A tyrosine near the end of a helix marked one edge of the binding site on ScpB, a chromosome segregation and condensation protein from Roseobacteraceae. Beside it lay a largely hydrophobic helical surface and an exposed strand, which a 66-residue minibinder covered mainly with two helices and a strand of its own.

Target sequence: MAKDRSDPELDRELADLPPELRWREWMRRIEAVLFASAAPVPRDDLARVVGQGVSIDLLVEDLSADLERRAFEIAQVAGGWIFRTLPAYAPAIRAAADVGNQLLDLSEFDVAVLAAIAYHQPITRDGLKDIFGKEISRDLIGRLHARDLIGTVSLST

Starting binder: MEFEFNAKTFIRLVKAISNLEDDKERLKNFLRFILKILRKPKENDEGQDEVPEELIEELEEIKEEI

Here is the predicted structure of the unmutated complex.
């Protein structure tokens, strides 16, 4: 651990607050940490922002209850806790990202090439040329790659 | 440079589109087309390096639901 120990100390105990306000503030700290994180947050990390010996499980349970009407929830996974959007809102998220066009805008030939890659992977552009009897354009490969429908494989040694 | 197929991304996109009311007809046509291609036996099928059967089964299931 190469972290500098000169950072200001966080007041974890909040001893100056009444117990109910203290509990609520600890819940808010956990909420903020989870909101700021792109990955599951371990118990030890959450424990660093609340009082010593305080039950993380109880704080998270109470925070989850506060989120009942939100479009996201707290999930416990391997590695800790994370915010996750409710499954009921997946269609709205996909519509906002215009997911339909990502796949359905492909021409029939684009789809045929994608299928050939699925069959023959890993395959080179020359391999695809052999299958189709013509060169496969950079634009076509780029469309598939930009949509993350194909990836590249690097040779080692 | 060699290319590989991202089956997880493909299935996620198909499932996402299947939940969009406006695109169900287009998705059905798309699935009919790609399944026709994926079901074709390969020429030179000796040990049957197959398109993953799991992919075909999952696409068939989605197609029937829409």
């Amino acid at each position: 651990m190469a972290k500098d120990r000169s950072d200001p100390e966080l007041d974890r105990e909040l001893a100056d607050l009444p117990p109910e306000l203290r509990w609520r503030e600890w819940m808010r700290r956990i909420e903020a940490v989870l909101f700021a994180s792109a990955a599951p947050v371990p118990r030890d990390d959450l424990a660093r922002v609340v009082g010593q010996g305080v039950s993380i499980d109880l704080l998270v349970e109470d925070l989850s209850a506060d989120l009942e009407r939100r479009a996201f929830e707290i999930a416990q996974v391997a590695g800790g806790w994370i915010f996750r959007t409710l499954p009921a809102y997946a269609p709205a998220i996909r519509a906002a990202a215009d997911v339909g066009n990502q796949l359905l805008d492909l021409s029939e030939f684009d789809v045929a090439v994608l299928a050939a890659i699925a069959y023959h992977q890993p395959i080179t552009r020359d391999g695809l040329k052999d299958i189709f009897g013509k060169e496969i354009s950079r634009d076509l490969i780029g469309r598939l790659h930009a949509r993350d429908l194909i990836g590249t494989v690097s040779l080692s040694t | 440079m060699e290319f590989e197929f991202n089956a997880k991304t493909f299935i996620r996109l198909v499932k996402a589109i299947s939940n969009l009311e406006d695109d169900k007809e287009r998705l059905k046509n798309f699935l009919r087309f790609i399944l026709k291609i994926l079901r074709k036996p390969k020429e030179n099928d000796e040990g049957q390096d197959e398109v993953p059967e799991e992919l075909i089964e999952e696409l068939e299931e989605i197609k029937e639901e829409i």

All structures and binding effects here were computed, and none was tested experimentally.

## Step 1: Leu38 and Arg39

When Leu38Ile and Arg39Met were introduced, predicted binding became far looser. Leu38 had rested against target Ala115 and hydrogen-bonded through its backbone to Tyr119, which Arg39 only grazed. A β-branched isoleucine may have suited this helix poorly, but the variant could not be placed reliably, and neither change was tested alone.

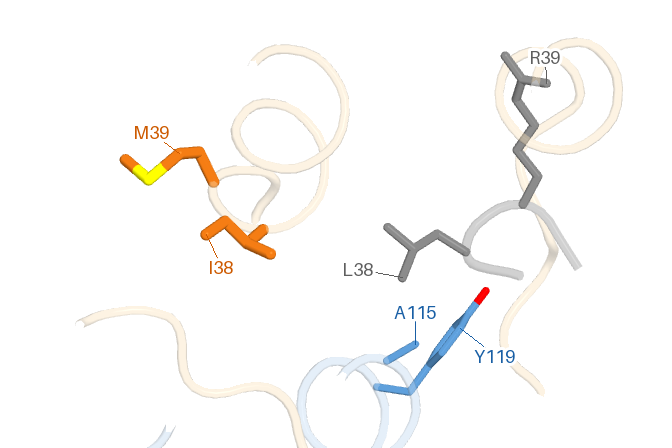
Leu38Ile and Arg39Met on the earlier pose near Ala115 and Tyr119, with old side chains gray, new ones orange and target residues blue. In every panel, a dashed line is a polar contact in that particular model; the text goes by what most predictions agree on, which may be fewer bonds.

## Step 2: Asn6 and Thr9

Asn6Ala with Thr9Asn made the design bind far worse in the model. Both original residues had hydrogen-bonded to the side chain and backbone of target Asp148. Alanine has no polar group to offer and asparagine reaches differently from threonine, so that network probably came apart.

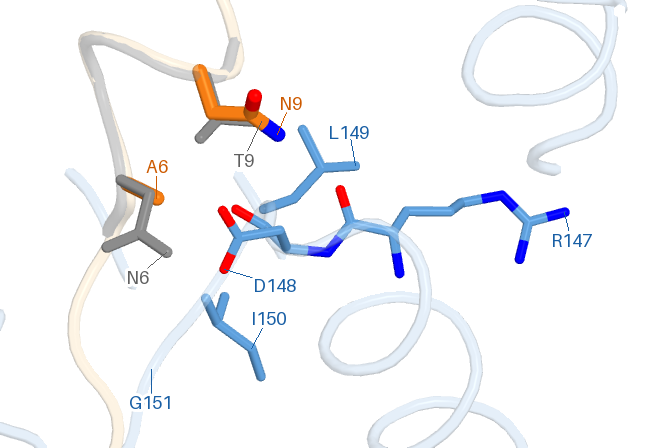
Asn6Ala and Thr9Asn on the earlier pose, near target Asp148 and Leu149.

## Step 3: Phe5 and Arg26

Phe5Val and Arg26Lys rendered the modelled binder far less sticky. Phe5 had lain against target Leu114, Ile117 and Ala118, while Arg26 touched Leu104 and formed a salt bridge with Asp105. Valine probably left a gap, though lysine's shorter reach could also have contributed.

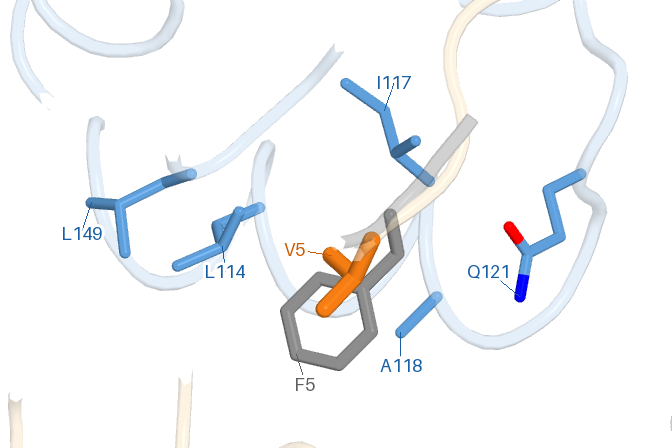
Phe5Val on the earlier pose, near target Leu114, Ile117 and Ala118.

## Step 4: Lys36

For Lys36Arg, the predicted difference in binding was negligible. Neither side chain held a lasting contact with the target, and the charge was conserved. The starting design remained the current lead.

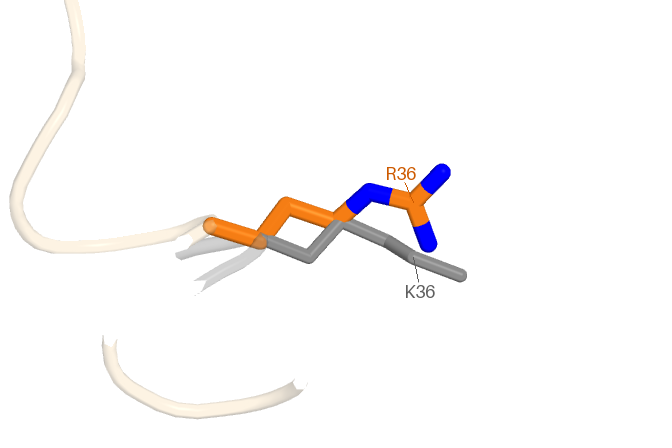
Lys36Arg, with no target residue close enough to draw.

## Step 5: Ile17

Introducing Ile17Thr gave tighter predicted binding and a new current lead. In the first helix, isoleucine had touched target Val99, Gly100, Leu103 and Leu104, whereas threonine kept only Leu104. Binder Val14 now reached target Leu103, and binder Arg26 lost its salt bridge. The smaller residue may have let the helix settle differently, though the contacts alone did not explain the gain.

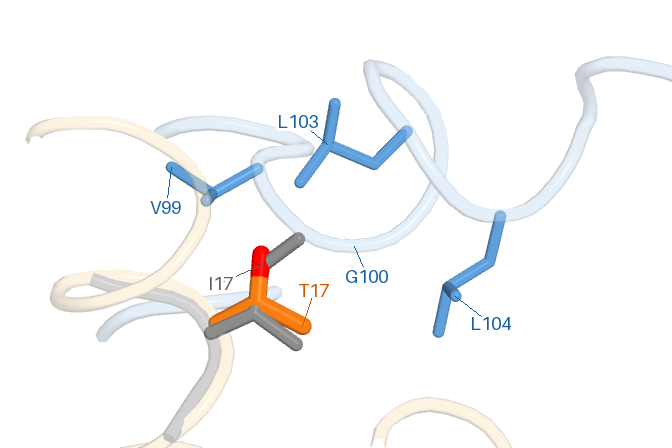
Ile17Thr on the new pose, near target Val99, Gly100, Leu103 and Leu104.

## Step 6: Arg26

Arg26Phe made computed binding far worse. In the current lead, this second-helix arginine leaned on target Leu104 and hydrogen-bonded to its backbone. A rigid phenyl ring cannot donate that bond, which may be why no dependable complex emerged.

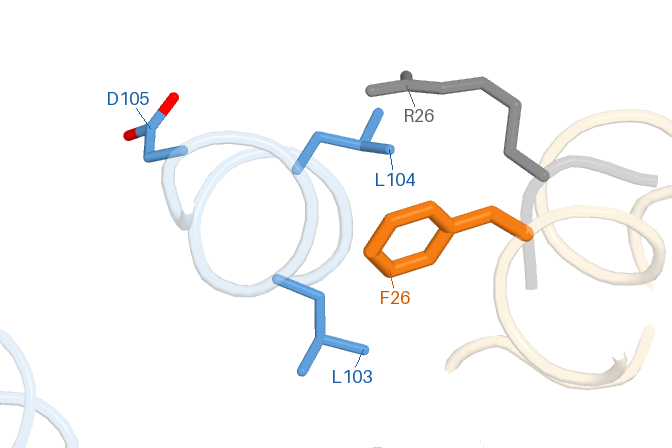
Arg26Phe beside target Leu103, Leu104 and Asp105.

## Step 7: Ile34 and Leu38

Ile34Glu and Leu38Phe left the binder far less sticky by prediction. Ile34 had contacted target Val111 and Ala115, sharing the latter with Leu38. Burying a charge on this nonpolar surface was probably costly, and the larger ring may have crowded it too.

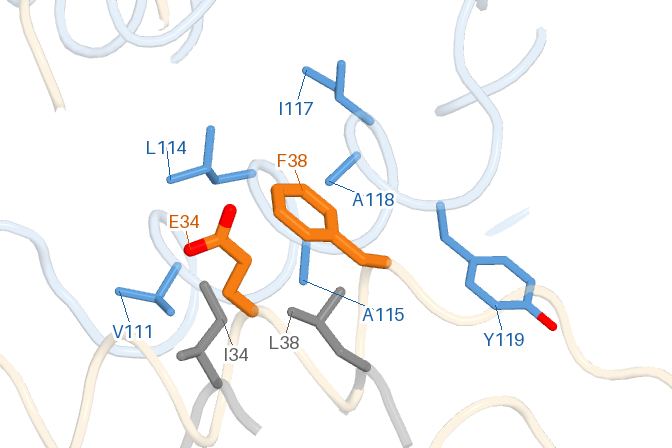
Ile34Glu and Leu38Phe on the earlier pose, near target Val111, Ala115 and Tyr119.

## Step 8: Phe30

The computed effect of Phe30Tyr was a decrease in binding. Tyrosine kept target Leu104 and Val111 and added a hydrogen bond to the backbone of Leu106, but lost Leu103. Binder Val14, Phe33 and Ile37 also lost contacts, suggesting that accommodating the hydroxyl disturbed packing along both helices.

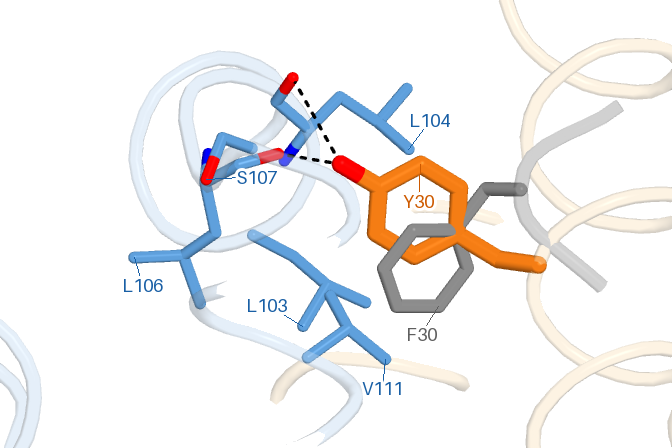
Phe30Tyr among target Leu103, Leu104, Leu106 and Val111.

## Step 9: Met1 and Pro52

With Met1Asp and Pro52Ile in place, predicted binding tightened, and both joined Thr17 in the current lead. Aspartate touched target Thr152 as methionine had. Unlike proline, Ile52 in the third helix settled against target Ala118 and Tyr119, while binder Gln48 replaced Val51 as another partner of that tyrosine. The added hydrophobic packing was a plausible cause, but the two changes were never separated.

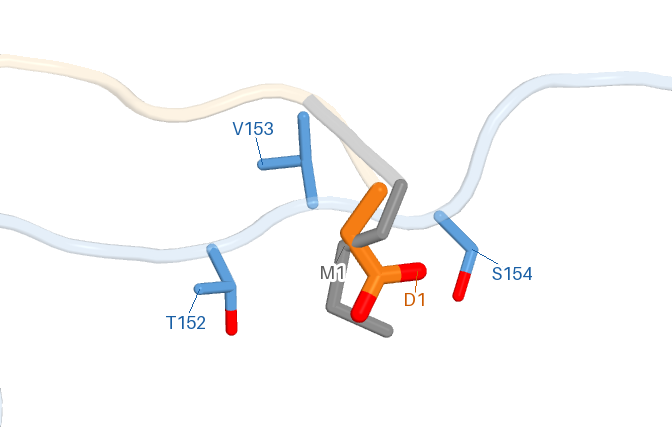
Met1Asp beside target Thr152, Val153 and Ser154.

## Step 10: Pro41 and Gly47

Pro41Ile with Gly47Lys made little difference to modelled binding and was not kept. In the binder's loop, Ile41 gained contact with target Tyr119 and His120, while Lys47 merely brushed Tyr119. Binder Asp45 hydrogen-bonded to that tyrosine as Gln48 let go, so gains and losses may have cancelled.

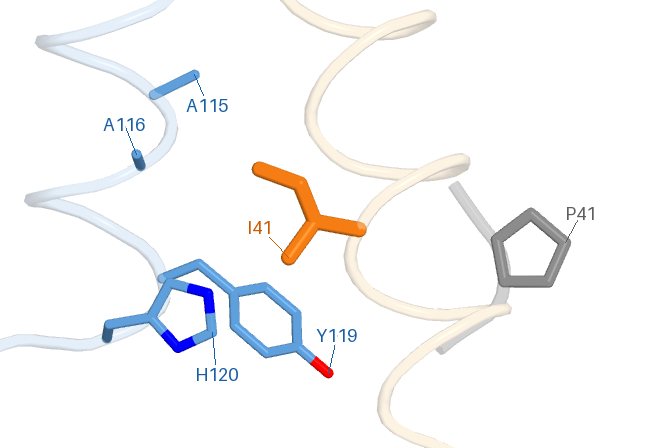
Pro41Ile on the new pose, near target Tyr119 and His120.

## Step 11: Asp49

Asp49Ser left the modelled binder about as sticky as before, and the current lead stood. Neither loop residue engaged the target steadily. Elsewhere, binder Leu20 picked up target Arg94, and binder Gln48 released Tyr119.

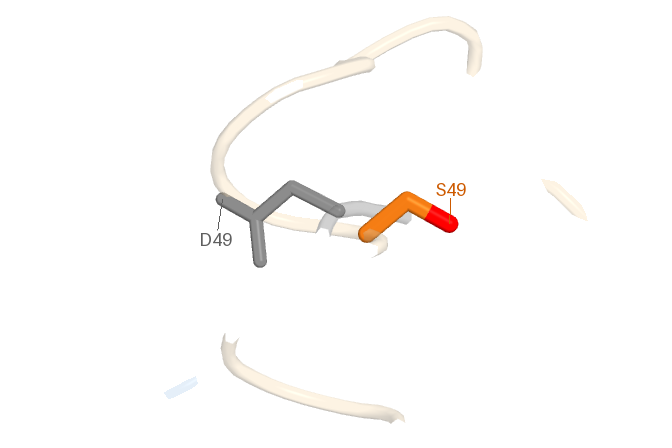
Asp49Ser on the new pose, with no target residue in drawing range.

## Step 12: Phe10 and Ile34

For Phe10Ile with Ile34Leu, the prediction was a drop in binding. Phe10 had spanned target Leu103, Leu114 and Leu149, but isoleucine reached only Leu149. Position 34 still touched target Val111, so the missing ring seemed the likelier cause, though it was not isolated.

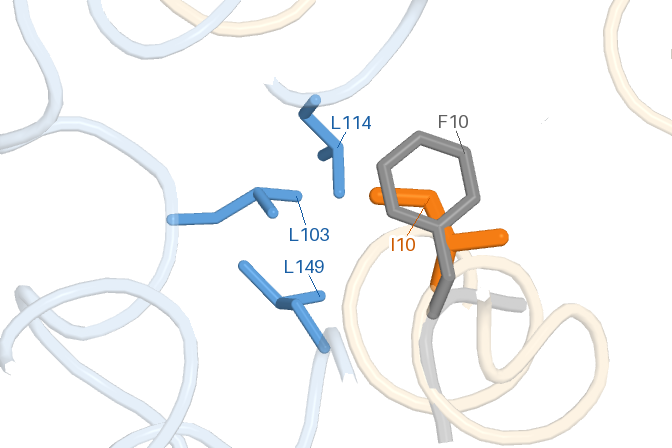
Phe10Ile on the new pose, among target Leu103, Leu114 and Leu149.

## Step 13: Phe5

Once Phe5Ser was introduced, predicted binding loosened greatly. A small polar side chain presumably could not cover target Leu114, Ile117 and Ala118 as the ring had. This agreed with the valine variant in step 3, now without a second change.

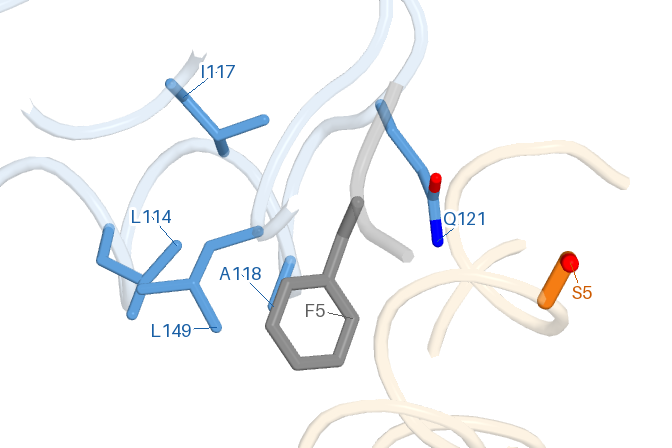
Phe5Ser on the earlier pose, facing target Leu114, Ile117 and Ala118.

## Step 14: Arg32 and Lys36

Arg32Glu and Lys36Arg made the design bind much the same in the model and were not retained. Neither second-helix position had a stable target contact before or after, probably explaining why even a charge reversal was tolerated.

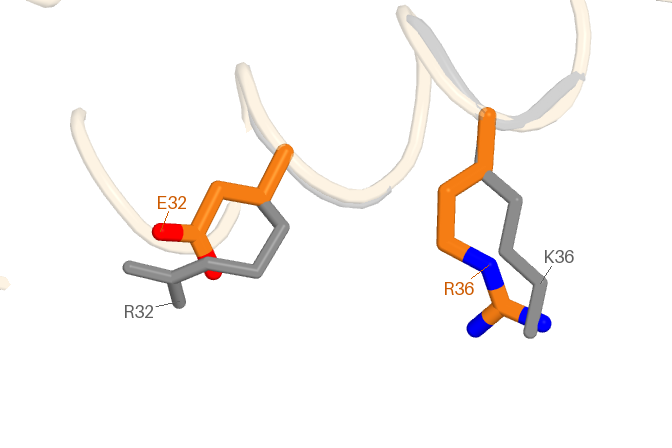
Arg32Glu and Lys36Arg on the new pose, with no target residue near enough to show.

## Step 15: Phe3 and Val14

Phe3His and Val14Ala rendered the binder far less sticky in the prediction. From the binder's strand, Phe3 had nestled among target Ile117, Thr124, Arg125, Leu128, Ile141 and Ile150. The more polar histidine probably suited this largely hydrophobic pocket poorly, while alanine may have forfeited Val14's contact with target Leu103.

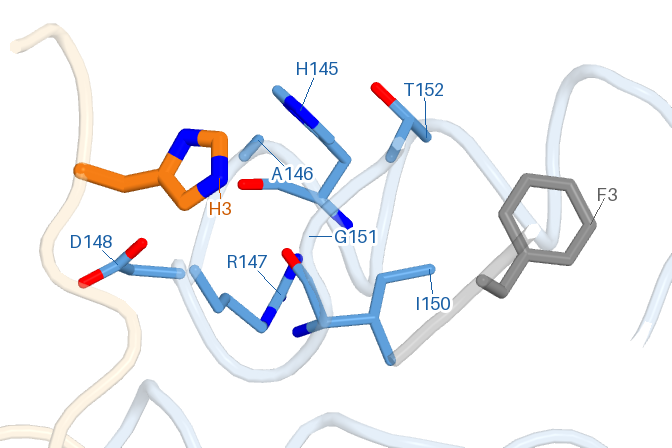
Phe3His on the earlier pose, with target Asp148, Ile150, Gly151 and Thr152.

## Step 16: Asp1 and Lys42

The computed effect of Asp1Gln with Lys42Gly was essentially nil, and the current lead stayed. Glutamine only skimmed target Thr152 and its surroundings, and glycine gave up lysine's packing against target Tyr119. These peripheral contacts apparently contributed little.

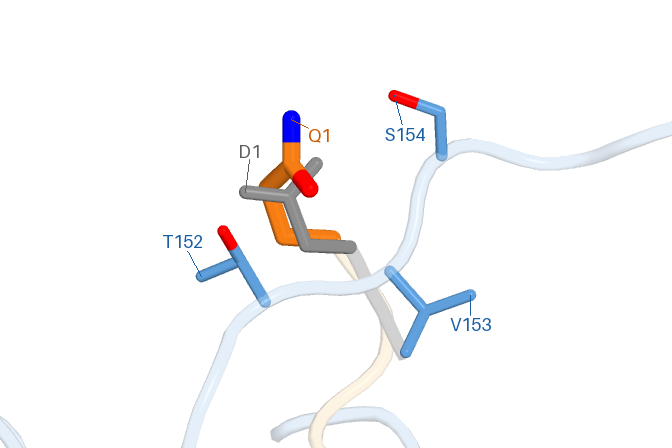
Asp1Gln beside target Thr152, Val153 and Ser154.

## Step 17: Ala16 and Asp45

When Ala16Leu and Asp45Asn went in, predicted binding held steady, and neither was carried forward. Leucine touched target Val99 as alanine had, finding no new partner for its bulk, and loop position 45 remained unengaged. New contacts between binder Leu38 and target Tyr119 brought no evident benefit.

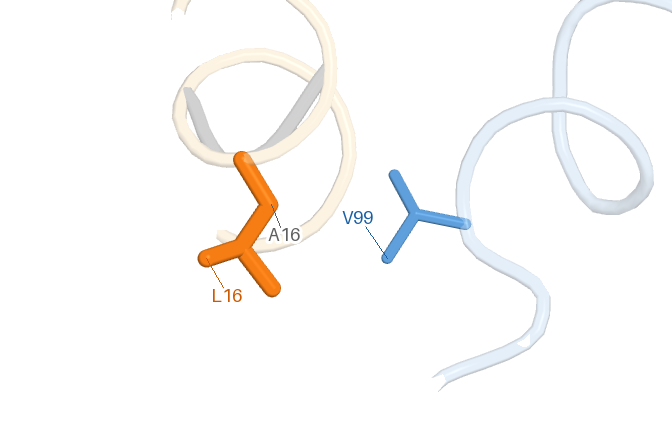
Ala16Leu on the new pose, beside target Val99.

## Step 18: Asn6

Asn6Tyr made modelled binding far worse. Asparagine had hydrogen-bonded to target Asp148 and paired backbones with Leu149. With the alanine variant in step 2, this suggested a need for a compact polar side chain whose geometry tyrosine could not reproduce.

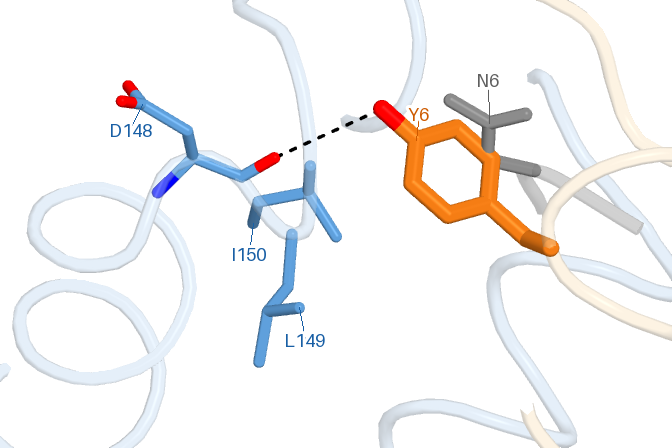
Asn6Tyr beside target Asp148, Leu149 and Ile150.

## The final design and what the target favored

The best design came from step 9. It carried Met1Asp, Ile17Thr and Pro52Ile, had a confidently modelled interface and was predicted to bind far better than the start.

Final binder: DEFEFNAKTFIRLVKATSNLEDDKERLKNFLRFILKILRKPKENDEGQDEVIEELIEELEEIKEEI

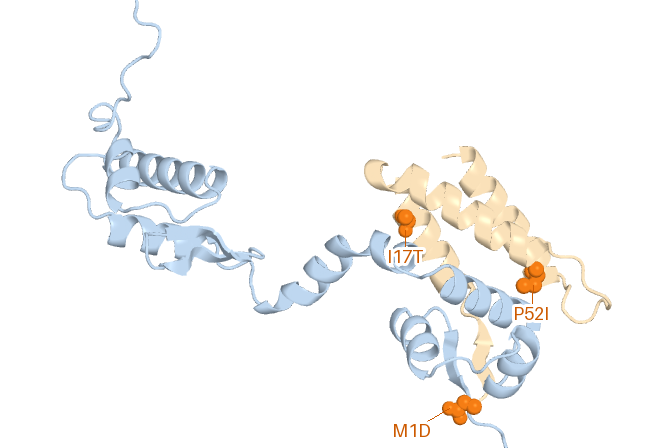
The final complex, with the target pale blue, the binder pale orange and side chains differing from the start as orange spheres.

The predictions favored a binder strand paired with the target's backbone, large hydrophobic rings at binder positions 3, 5 and 10, and compact hydrogen-bonding residues at 6 and 9 facing target Asp148. Along the binder's helices, they favored threonine over isoleucine at 17, arginine at 26, phenylalanine at 30 and aliphatic residues at 34 and 38, with leucine the safest choice at 38. Isoleucine at 52, against target Ala118 and Tyr119, was favored in company with binder Asp1.

Changes to noncontacting helix positions or the long loop offered little predicted gain. The things to avoid were shrinking the aromatic anchors, putting polar groups into the hydrophobic face, and disturbing the hydrogen bonds to target Asp148 and Leu104.